We start with a nanobody modelled against the UPF0235 protein Shel_02050 from Slackia heliotrinireducens, with all three of its CDR loops resting on a patch of helices and adjoining loops.

Target: MISDTLGPMSSDVTQIPIHATPKAQRNAVAGVKADDTGRLEVQVRVTVAPEGGKANKAVCETLAKAIGVSKSKVSIVRGETSRHKMAQVEAPSADIEAWMDGLPRL

Starting nanobody: DVQLQASGGGSVQAGGSLRLSCVASQNVSSFPVIGWYRQVPGSQRERVALIGSGVIIYAGSVEGRFTISRDNAKNSIYLQMNNLKPEDSAVYYCRAYKGRLYWGQGTQVTVSS

Predicted structure:
Amino acid sequence: MISDTLGPMSSDVTQIPIHATPKAQRNAVAGVKADDTGRLEVQVRVTVAPEGGKANKAVCETLAKAIGVSKSKVSIVRGETSRHKMAQVEAPSADIEAWMDGLPRL
Amino acid sequence: DVQLQASGGGSVQAGGSLRLSCVASQNVSSFPVIGWYRQVPGSQRERVALIGSGVIIYAGSVEGRFTISRDNAKNSIYLQMNNLKPEDSAVYYCRAYKGRLYWGQGTQVTVSS
Repeated sequence: MISDTLGPMSSDVTQIPIHATPKAQRNAVAGVKADDTGRLEVQVRVTVAPEGGKANKAVCETLAKAIGVSKSKVSIVRGETSRHKMAQVEAPSADIEAWMDGLPRL
Repeated sequence: DVQLQASGGGSVQAGGSLRLSCVASQNVSSFPVIGWYRQVPGSQRERVALIGSGVIIYAGSVEGRFTISRDNAKNSIYLQMNNLKPEDSAVYYCRAYKGRLYWGQGTQVTVSS
């Protein structure tokens, strides 16, 4: 189930579907939730306004902290101006899957 | 570097109980995900029970019979297994995620009918 939501990449890199919520009370990964098509997205809340570059930086930093990797290992590769984004993490898919397994289902 | 030490396996008749223990080299509350997996020969390891970020997750086949718990003072998690069935026979592994995956050594559980 969780593995079906992660995009295919090399063994060193994993893509994660994200839904970003700006102007939240705090920066946090809140859990996973299905989108309109039934695909799971990691729910990321950030305090900053939805201005593109600031929100994307906050999303990457929030993800990096939650996953436990360096901020430099996380980037947005699709959906830079959308709340529905694709993050790319320099980590093996098995590690990311293990991390996602412990997230609440919203 | 994280080390995980699992124990408490053994042989028991169907309907019996066992309690598995896993001692971590770090505070167990510091792991975003920690829990139990099991494997029968010839199959992939399967999730049994996890403690995650504010949630506890069980495999459907063990829900209501198994209970995962945490004792932060002893850096330990436990798996209380009640009403054991022959299909619960497997090697049980403790697994934690913190920046990457860590596995403990397995402990054998054998349930005879």

Numbering runs sequentially along each chain, with no antibody scheme. In CDR1, V33 lies against the target's W99 and G102. In CDR2, L50 and V55 rest on target D101 and P104 respectively, and S53 shares a backbone-to-backbone hydrogen bond with target G102. In CDR3, R95 leans on target A98 and forms a salt bridge with target D101. Binder Y97 sits among target I67, D95, A98 and W99, hydrogen bonding to the I67 backbone, while binder L101 covers target A94 and A98 and bonds through its backbone to target D95.

All the structures and effects here are model predictions, untested by experiment. Each trial mutates the baseline, meaning the best binder so far.

The first trial changes L to I at position 50, and is predicted to stabilize the complex. Both side chains rest on target D101, so the contacts alone don't explain the gain. Isoleucine branches nearer the backbone and may simply fit better. I50 joins the baseline.

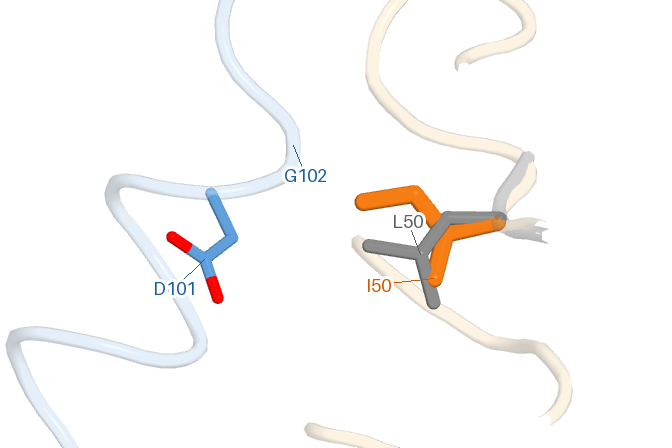
L to I at position 50, with the old side chain gray, the new one orange, and target D101 and G102 blue. These views use one predicted model apiece and draw its polar contacts as dashes; the text goes by what most predictions agree on, which may be fewer bonds.

Next come P to I at position 32 and I to A at position 50, which leave predicted stability about the same. Proline has no consistent contact, whereas I32 grazes target A66, I67, G68 and W99. The shorter A50 scarcely reaches target D101. Elsewhere, binder R47 gains a hydrogen bond to the D101 backbone, and binder I57 settles against target G102. Gains and losses may cancel, and the baseline stays.

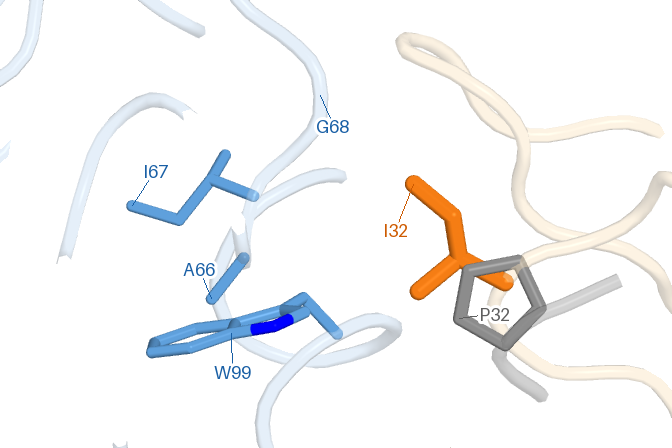
P to I at position 32, with target A66, I67, G68 and W99.

The third trial pairs V to F at position 33 with R to M at position 100, and is predicted to destabilize the complex greatly. The model cannot place this variant reliably. Binder R100 only skims target D95, while V33 sits against target W99 and G102, so crowding by the new ring is a plausible cause. Neither mutation is kept.

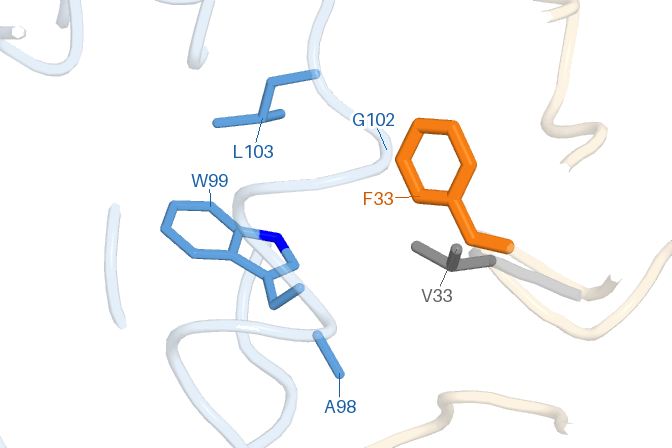
V to F at position 33, laid onto the baseline pose, with target A98, W99, G102 and L103.

With V to S at position 33 and Y to F at position 97, the prediction is a large destabilization, and no dependable pose emerges. Serine offers less nonpolar surface to target W99, and phenylalanine lacks the hydroxyl that can bond to the target's I67 backbone. Either loss could matter, and we keep the baseline.

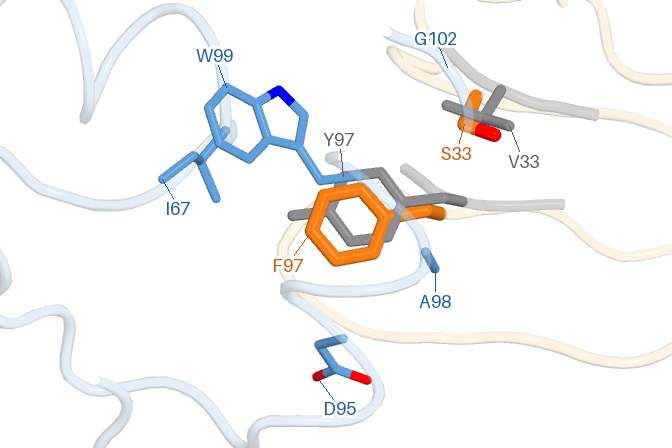
V to S at position 33 and Y to F at position 97, with target I67, D95, A98, W99 and G102.

Trial five, G to D at position 52 with R to W at position 100, is predicted to destabilize the complex severely. The original residues only brush target G102 and D95 respectively, yet the variant's placement becomes uncertain. A new negative charge may be unwelcome near this acidic patch, or tryptophan may be too bulky. Both are dropped.

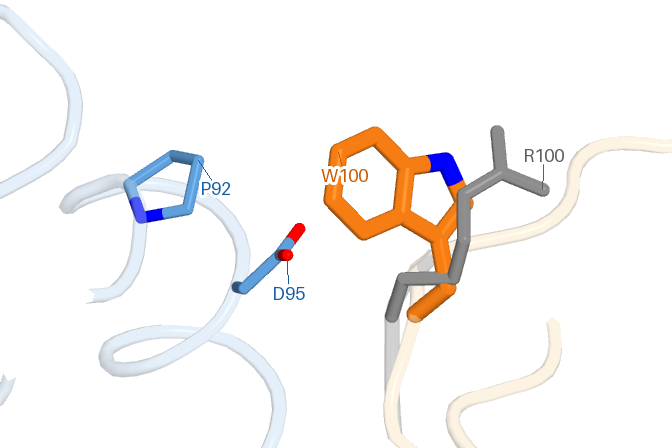
R to W at position 100, overlaid on the baseline pose, with target P92 and D95.

Now take G to R at position 52 and S to I at position 53. Together they are predicted to destabilize the complex sharply, with no trustworthy pose. This stretch of CDR2 approaches target G102 closely enough for a backbone hydrogen bond, and larger side chains may obstruct it or reshape the turn. The baseline stands.

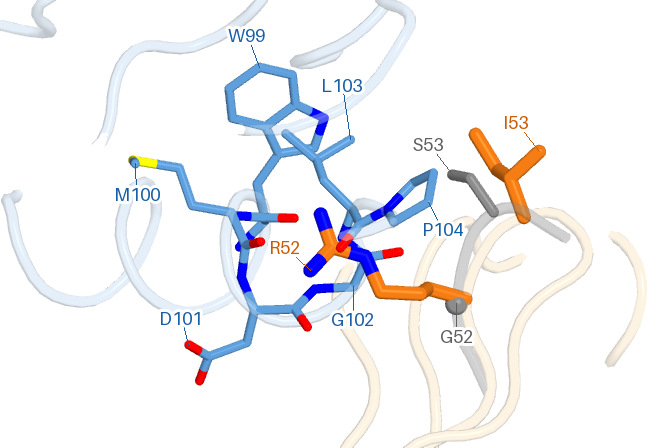
G to R at position 52 and S to I at position 53, laid onto the baseline pose, with target W99 through P104.

Trial seven makes V to I at position 33 and I to M at position 57, for a large predicted loss of stability. The model finds no convincing arrangement. Binder I57 only grazes target D101, so perhaps even one extra carbon at position 33 is too much beside target W99 and G102, although methionine could contribute. Neither carries forward.

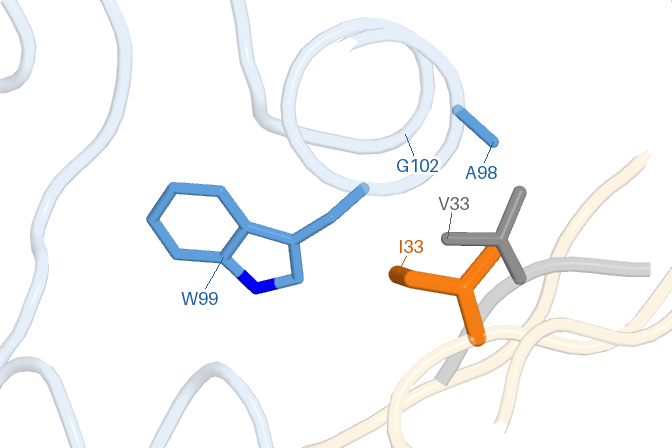
V to I at position 33, with target A98, W99 and G102.

V to Y at position 33, together with G to F at position 99, is predicted to destabilize the complex greatly. One ring replaces the compact valine, and the other replaces a glycine that skims target I67, G68 and D95. Crowding at either site is plausible, though there is no reliable pose to show it. The baseline is unchanged.

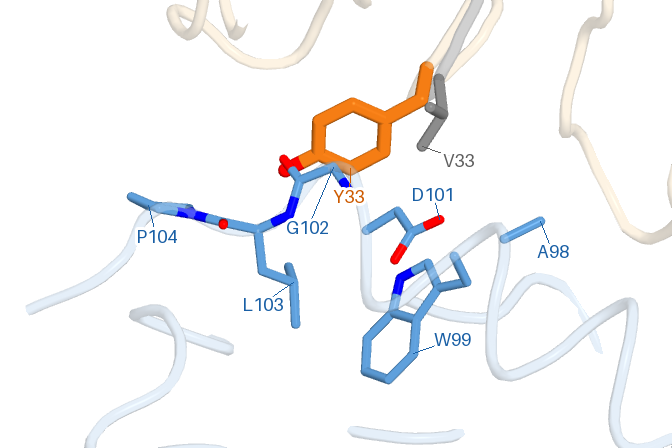
V to Y at position 33, overlaid on the baseline pose, with target A98, W99 and D101 through P104.

In trial nine, V to L at position 33 and G to M at position 52 bring a steep predicted destabilization. The variant cannot be positioned with confidence. Both original residues lie near target G102, which suggests there is too little room to enlarge them together. We set the pair aside.

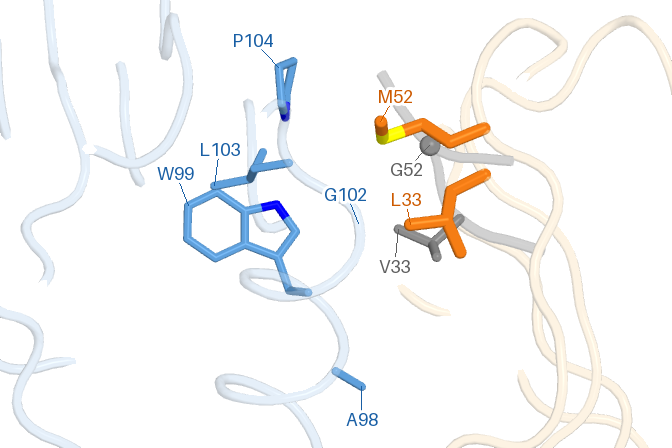
V to L at position 33 and G to M at position 52, with target A98, W99 and G102 through P104.

The tenth trial, S to K at position 53 and V to S at position 55, is predicted to destabilize the complex. Binder K53 preserves the backbone bond to target G102. Binder S55 still meets target P104 and even adds a hydrogen bond to the G102 backbone. That bond may not repay the cost of shedding water and giving up valine's nonpolar fit against proline, though lysine could also be responsible. The baseline holds.

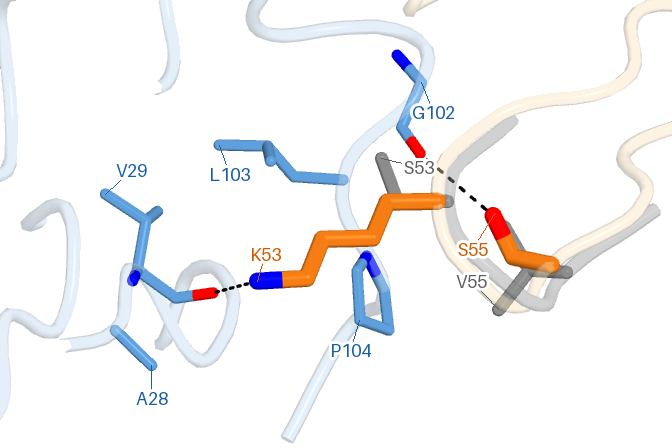
S to K at position 53 and V to S at position 55, with target A28, V29 and G102 through P104.

Trial eleven combines P to I at position 32 with G to N at position 99, and is predicted to stabilize the complex. Binder I32 adds light contact with target A66, I67, G68 and W99, while N99 brushes target I67, G68 and D95, as glycine does. The added nonpolar contact may help, but the two effects aren't separated. Both mutations enter the baseline.

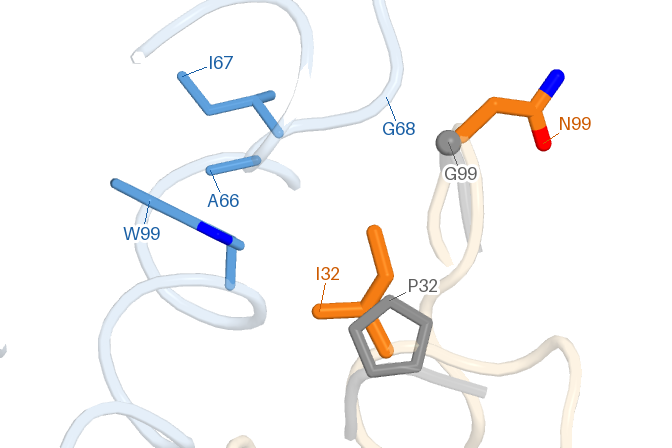
P to I at position 32 and G to N at position 99, with target A66, I67, G68 and W99.

I to Q at position 50 and Y to I at position 97 are together predicted to destabilize the complex severely, leaving its geometry unresolved. Glutamine puts a flexible polar group where isoleucine meets target D101. At position 97, the binder loses both the ring that spans target I67, D95, A98 and W99 and its hydroxyl, a likely cost. Neither is retained.

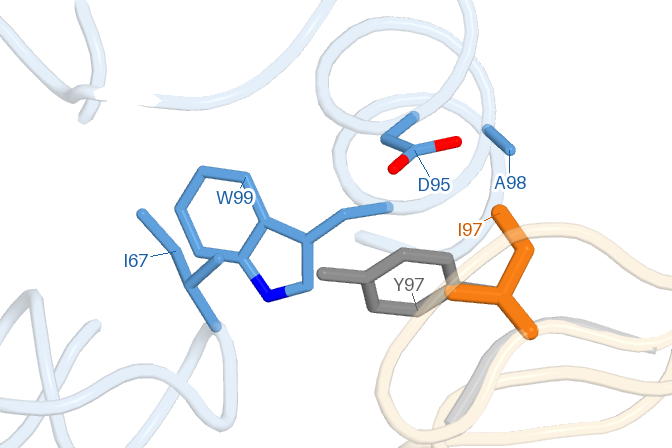
Y to I at position 97, laid onto the baseline pose, with target I67, D95, A98 and W99.

Trial thirteen changes I to N at position 57 and N back to G at position 99, and the pair is predicted to stabilize the complex. Where I57 only skims target D101 and L103, N57 hydrogen bonds to the D101 backbone. Binder G99 adds target V69 to that position's light contacts, and binder L101 now presses against target D95. Meanwhile, target D101 loses a hydrogen bond from binder Y37 and its salt bridge with binder R95. The new contacts apparently outweigh those losses, though neither mutation can claim sole credit. This becomes the baseline.

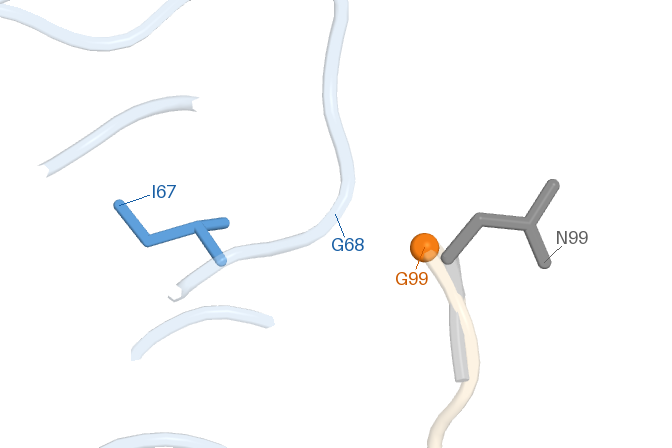
N to G at position 99, with target I67 and G68.

For I to A at position 50 with L to R at position 101, the model predicts a major destabilization and offers no dependable placement. Alanine is tolerated in the second trial's combination, so suspicion falls on arginine, which brings a long, charged side chain to where leucine covers target A94, D95 and A98. We keep the baseline.

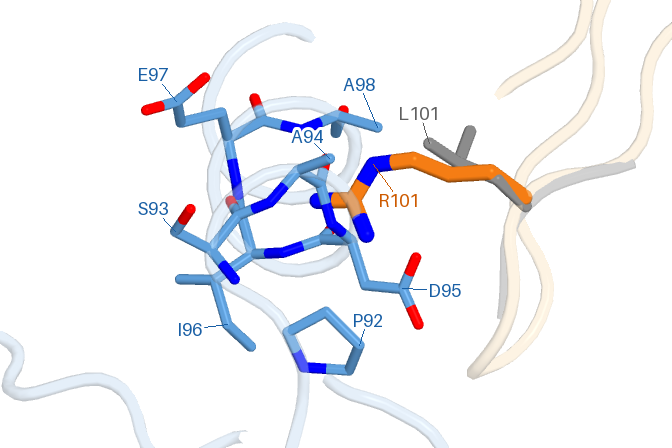
L to R at position 101, overlaid on the baseline pose, with target P92 through A98.

Trial fifteen, S to P at position 53 and Y to F at position 97, is predicted to destabilize the complex greatly. Binder P53 rests on target G102, and F97 keeps tyrosine's neighbours, but the hydrogen bonds to the target backbone at G102 and I67 both disappear. Proline has no backbone NH and phenylalanine no hydroxyl, suggesting that contact alone cannot replace this pair of bonds. Both mutations are discarded.

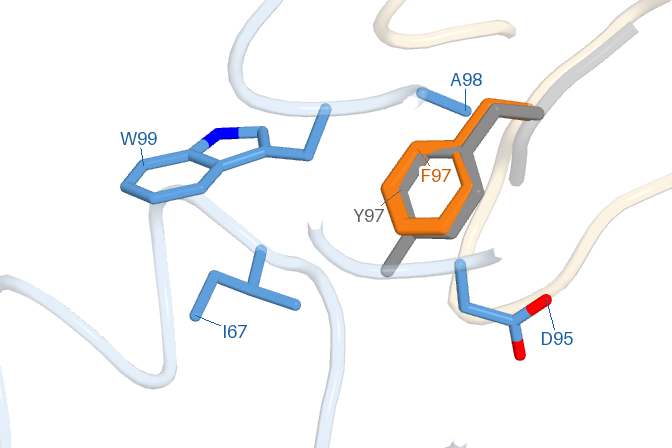
Y to F at position 97, with target I67, D95, A98 and W99.

Then come R to K at position 95 and L to F at position 101, with a large predicted destabilization and no credible pose. Both original residues lie against target A98. Lysine keeps the charge and phenylalanine the nonpolar character, so shape probably matters at one or both sites along this helix. The baseline remains.

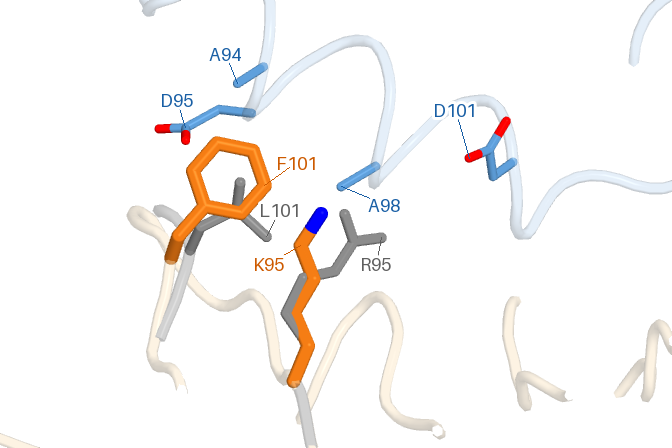
R to K at position 95 and L to F at position 101, laid onto the baseline pose, with target A94, D95, A98 and D101.

In trial seventeen, V to T at position 33 and S to T at position 53 are predicted to leave stability essentially unchanged. Binder T33, close to valine in shape, meets target W99 and hydrogen bonds to the target's A98 backbone. Binder Y37 gains a bond to target D101, and binder N57 and R95 gain bonds to the target backbone at L103 and A98 respectively. However, T53 loses the backbone bond to target G102, perhaps offsetting these gains. The baseline stays.

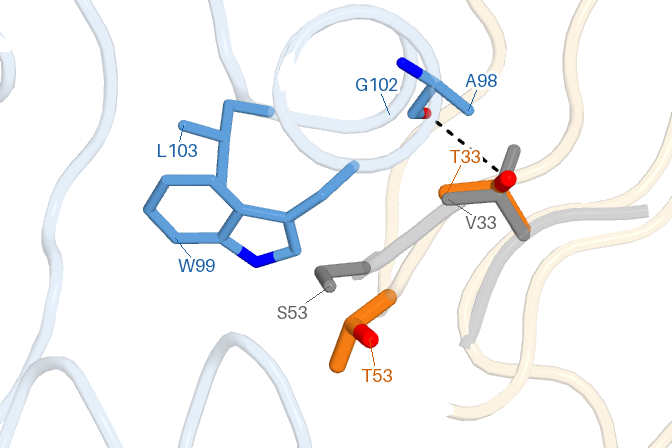
V to T at position 33 and S to T at position 53, with target A98, W99, G102 and L103.

N to S at position 57, with Y to N at position 97, is predicted to destabilize the complex sharply, and the model cannot settle on a placement. Both replacements can form hydrogen bonds, but may be too short to reach the target backbone at D101 and I67. Asparagine also lacks tyrosine's broad ring. Neither is adopted.

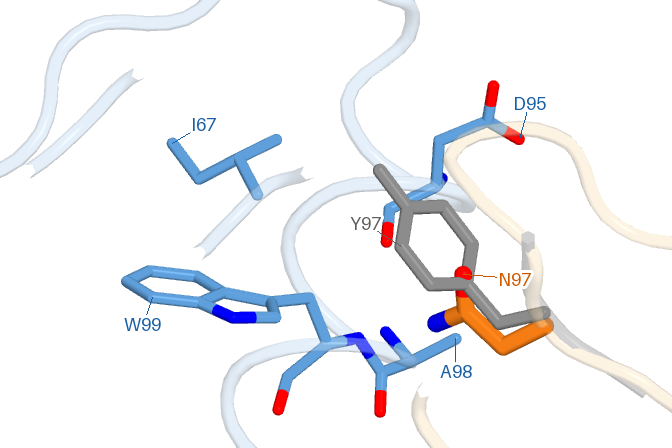
Y to N at position 97, overlaid on the baseline pose, with target I67, D95, A98 and W99.

The best design overall is therefore the one from trial thirteen, carrying P to I at position 32, L to I at position 50 and I to N at position 57. Its interface is modelled with confidence, and its complex is predicted to be far more stable than the starting one.

Final nanobody: DVQLQASGGGSVQAGGSLRLSCVASQNVSSFIVIGWYRQVPGSQRERVAIIGSGVINYAGSVEGRFTISRDNAKNSIYLQMNNLKPEDSAVYYCRAYKGRLYWGQGTQVTVSS

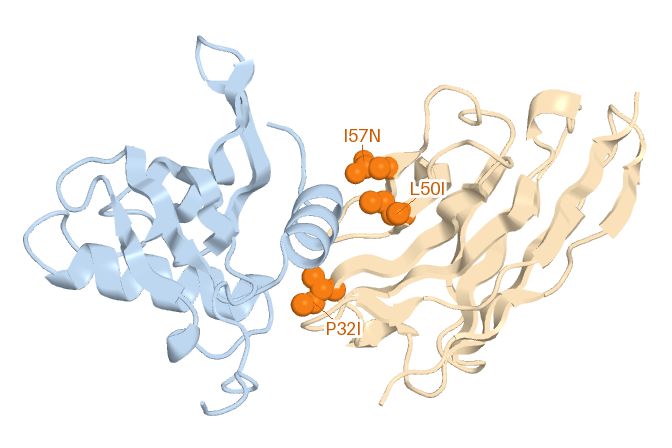
The whole final complex, with the target pale blue, the binder pale orange, and side chains that differ from the start as orange spheres.

So what does this target want from a binder? The predictions favor closely fitted side chains combined with hydrogen bonds to the target's backbone. Tyrosine at binder position 97 supplies both, with a ring against the helical surface and a bond to target I67. Serine at 53 and asparagine at 57 bond to the backbone of target G102 and D101 respectively. Around these, the favored binder has leucine at 101 and arginine at 95 over target A98, isoleucine at 50 against target D101, valine at 55 against target P104, and a lightly touching isoleucine at 32. Position 33 suits a compact, branched residue, either valine or possibly threonine.

The predictions argue against enlarging binder positions 33 and 52, replacing the tyrosine at 97, or putting a charge or ring at 101. Those warnings all come from paired mutations, so each is an inference. Nor does an added hydrogen bond guarantee a predicted gain, since its value seems to depend on what the binder gives up to make it.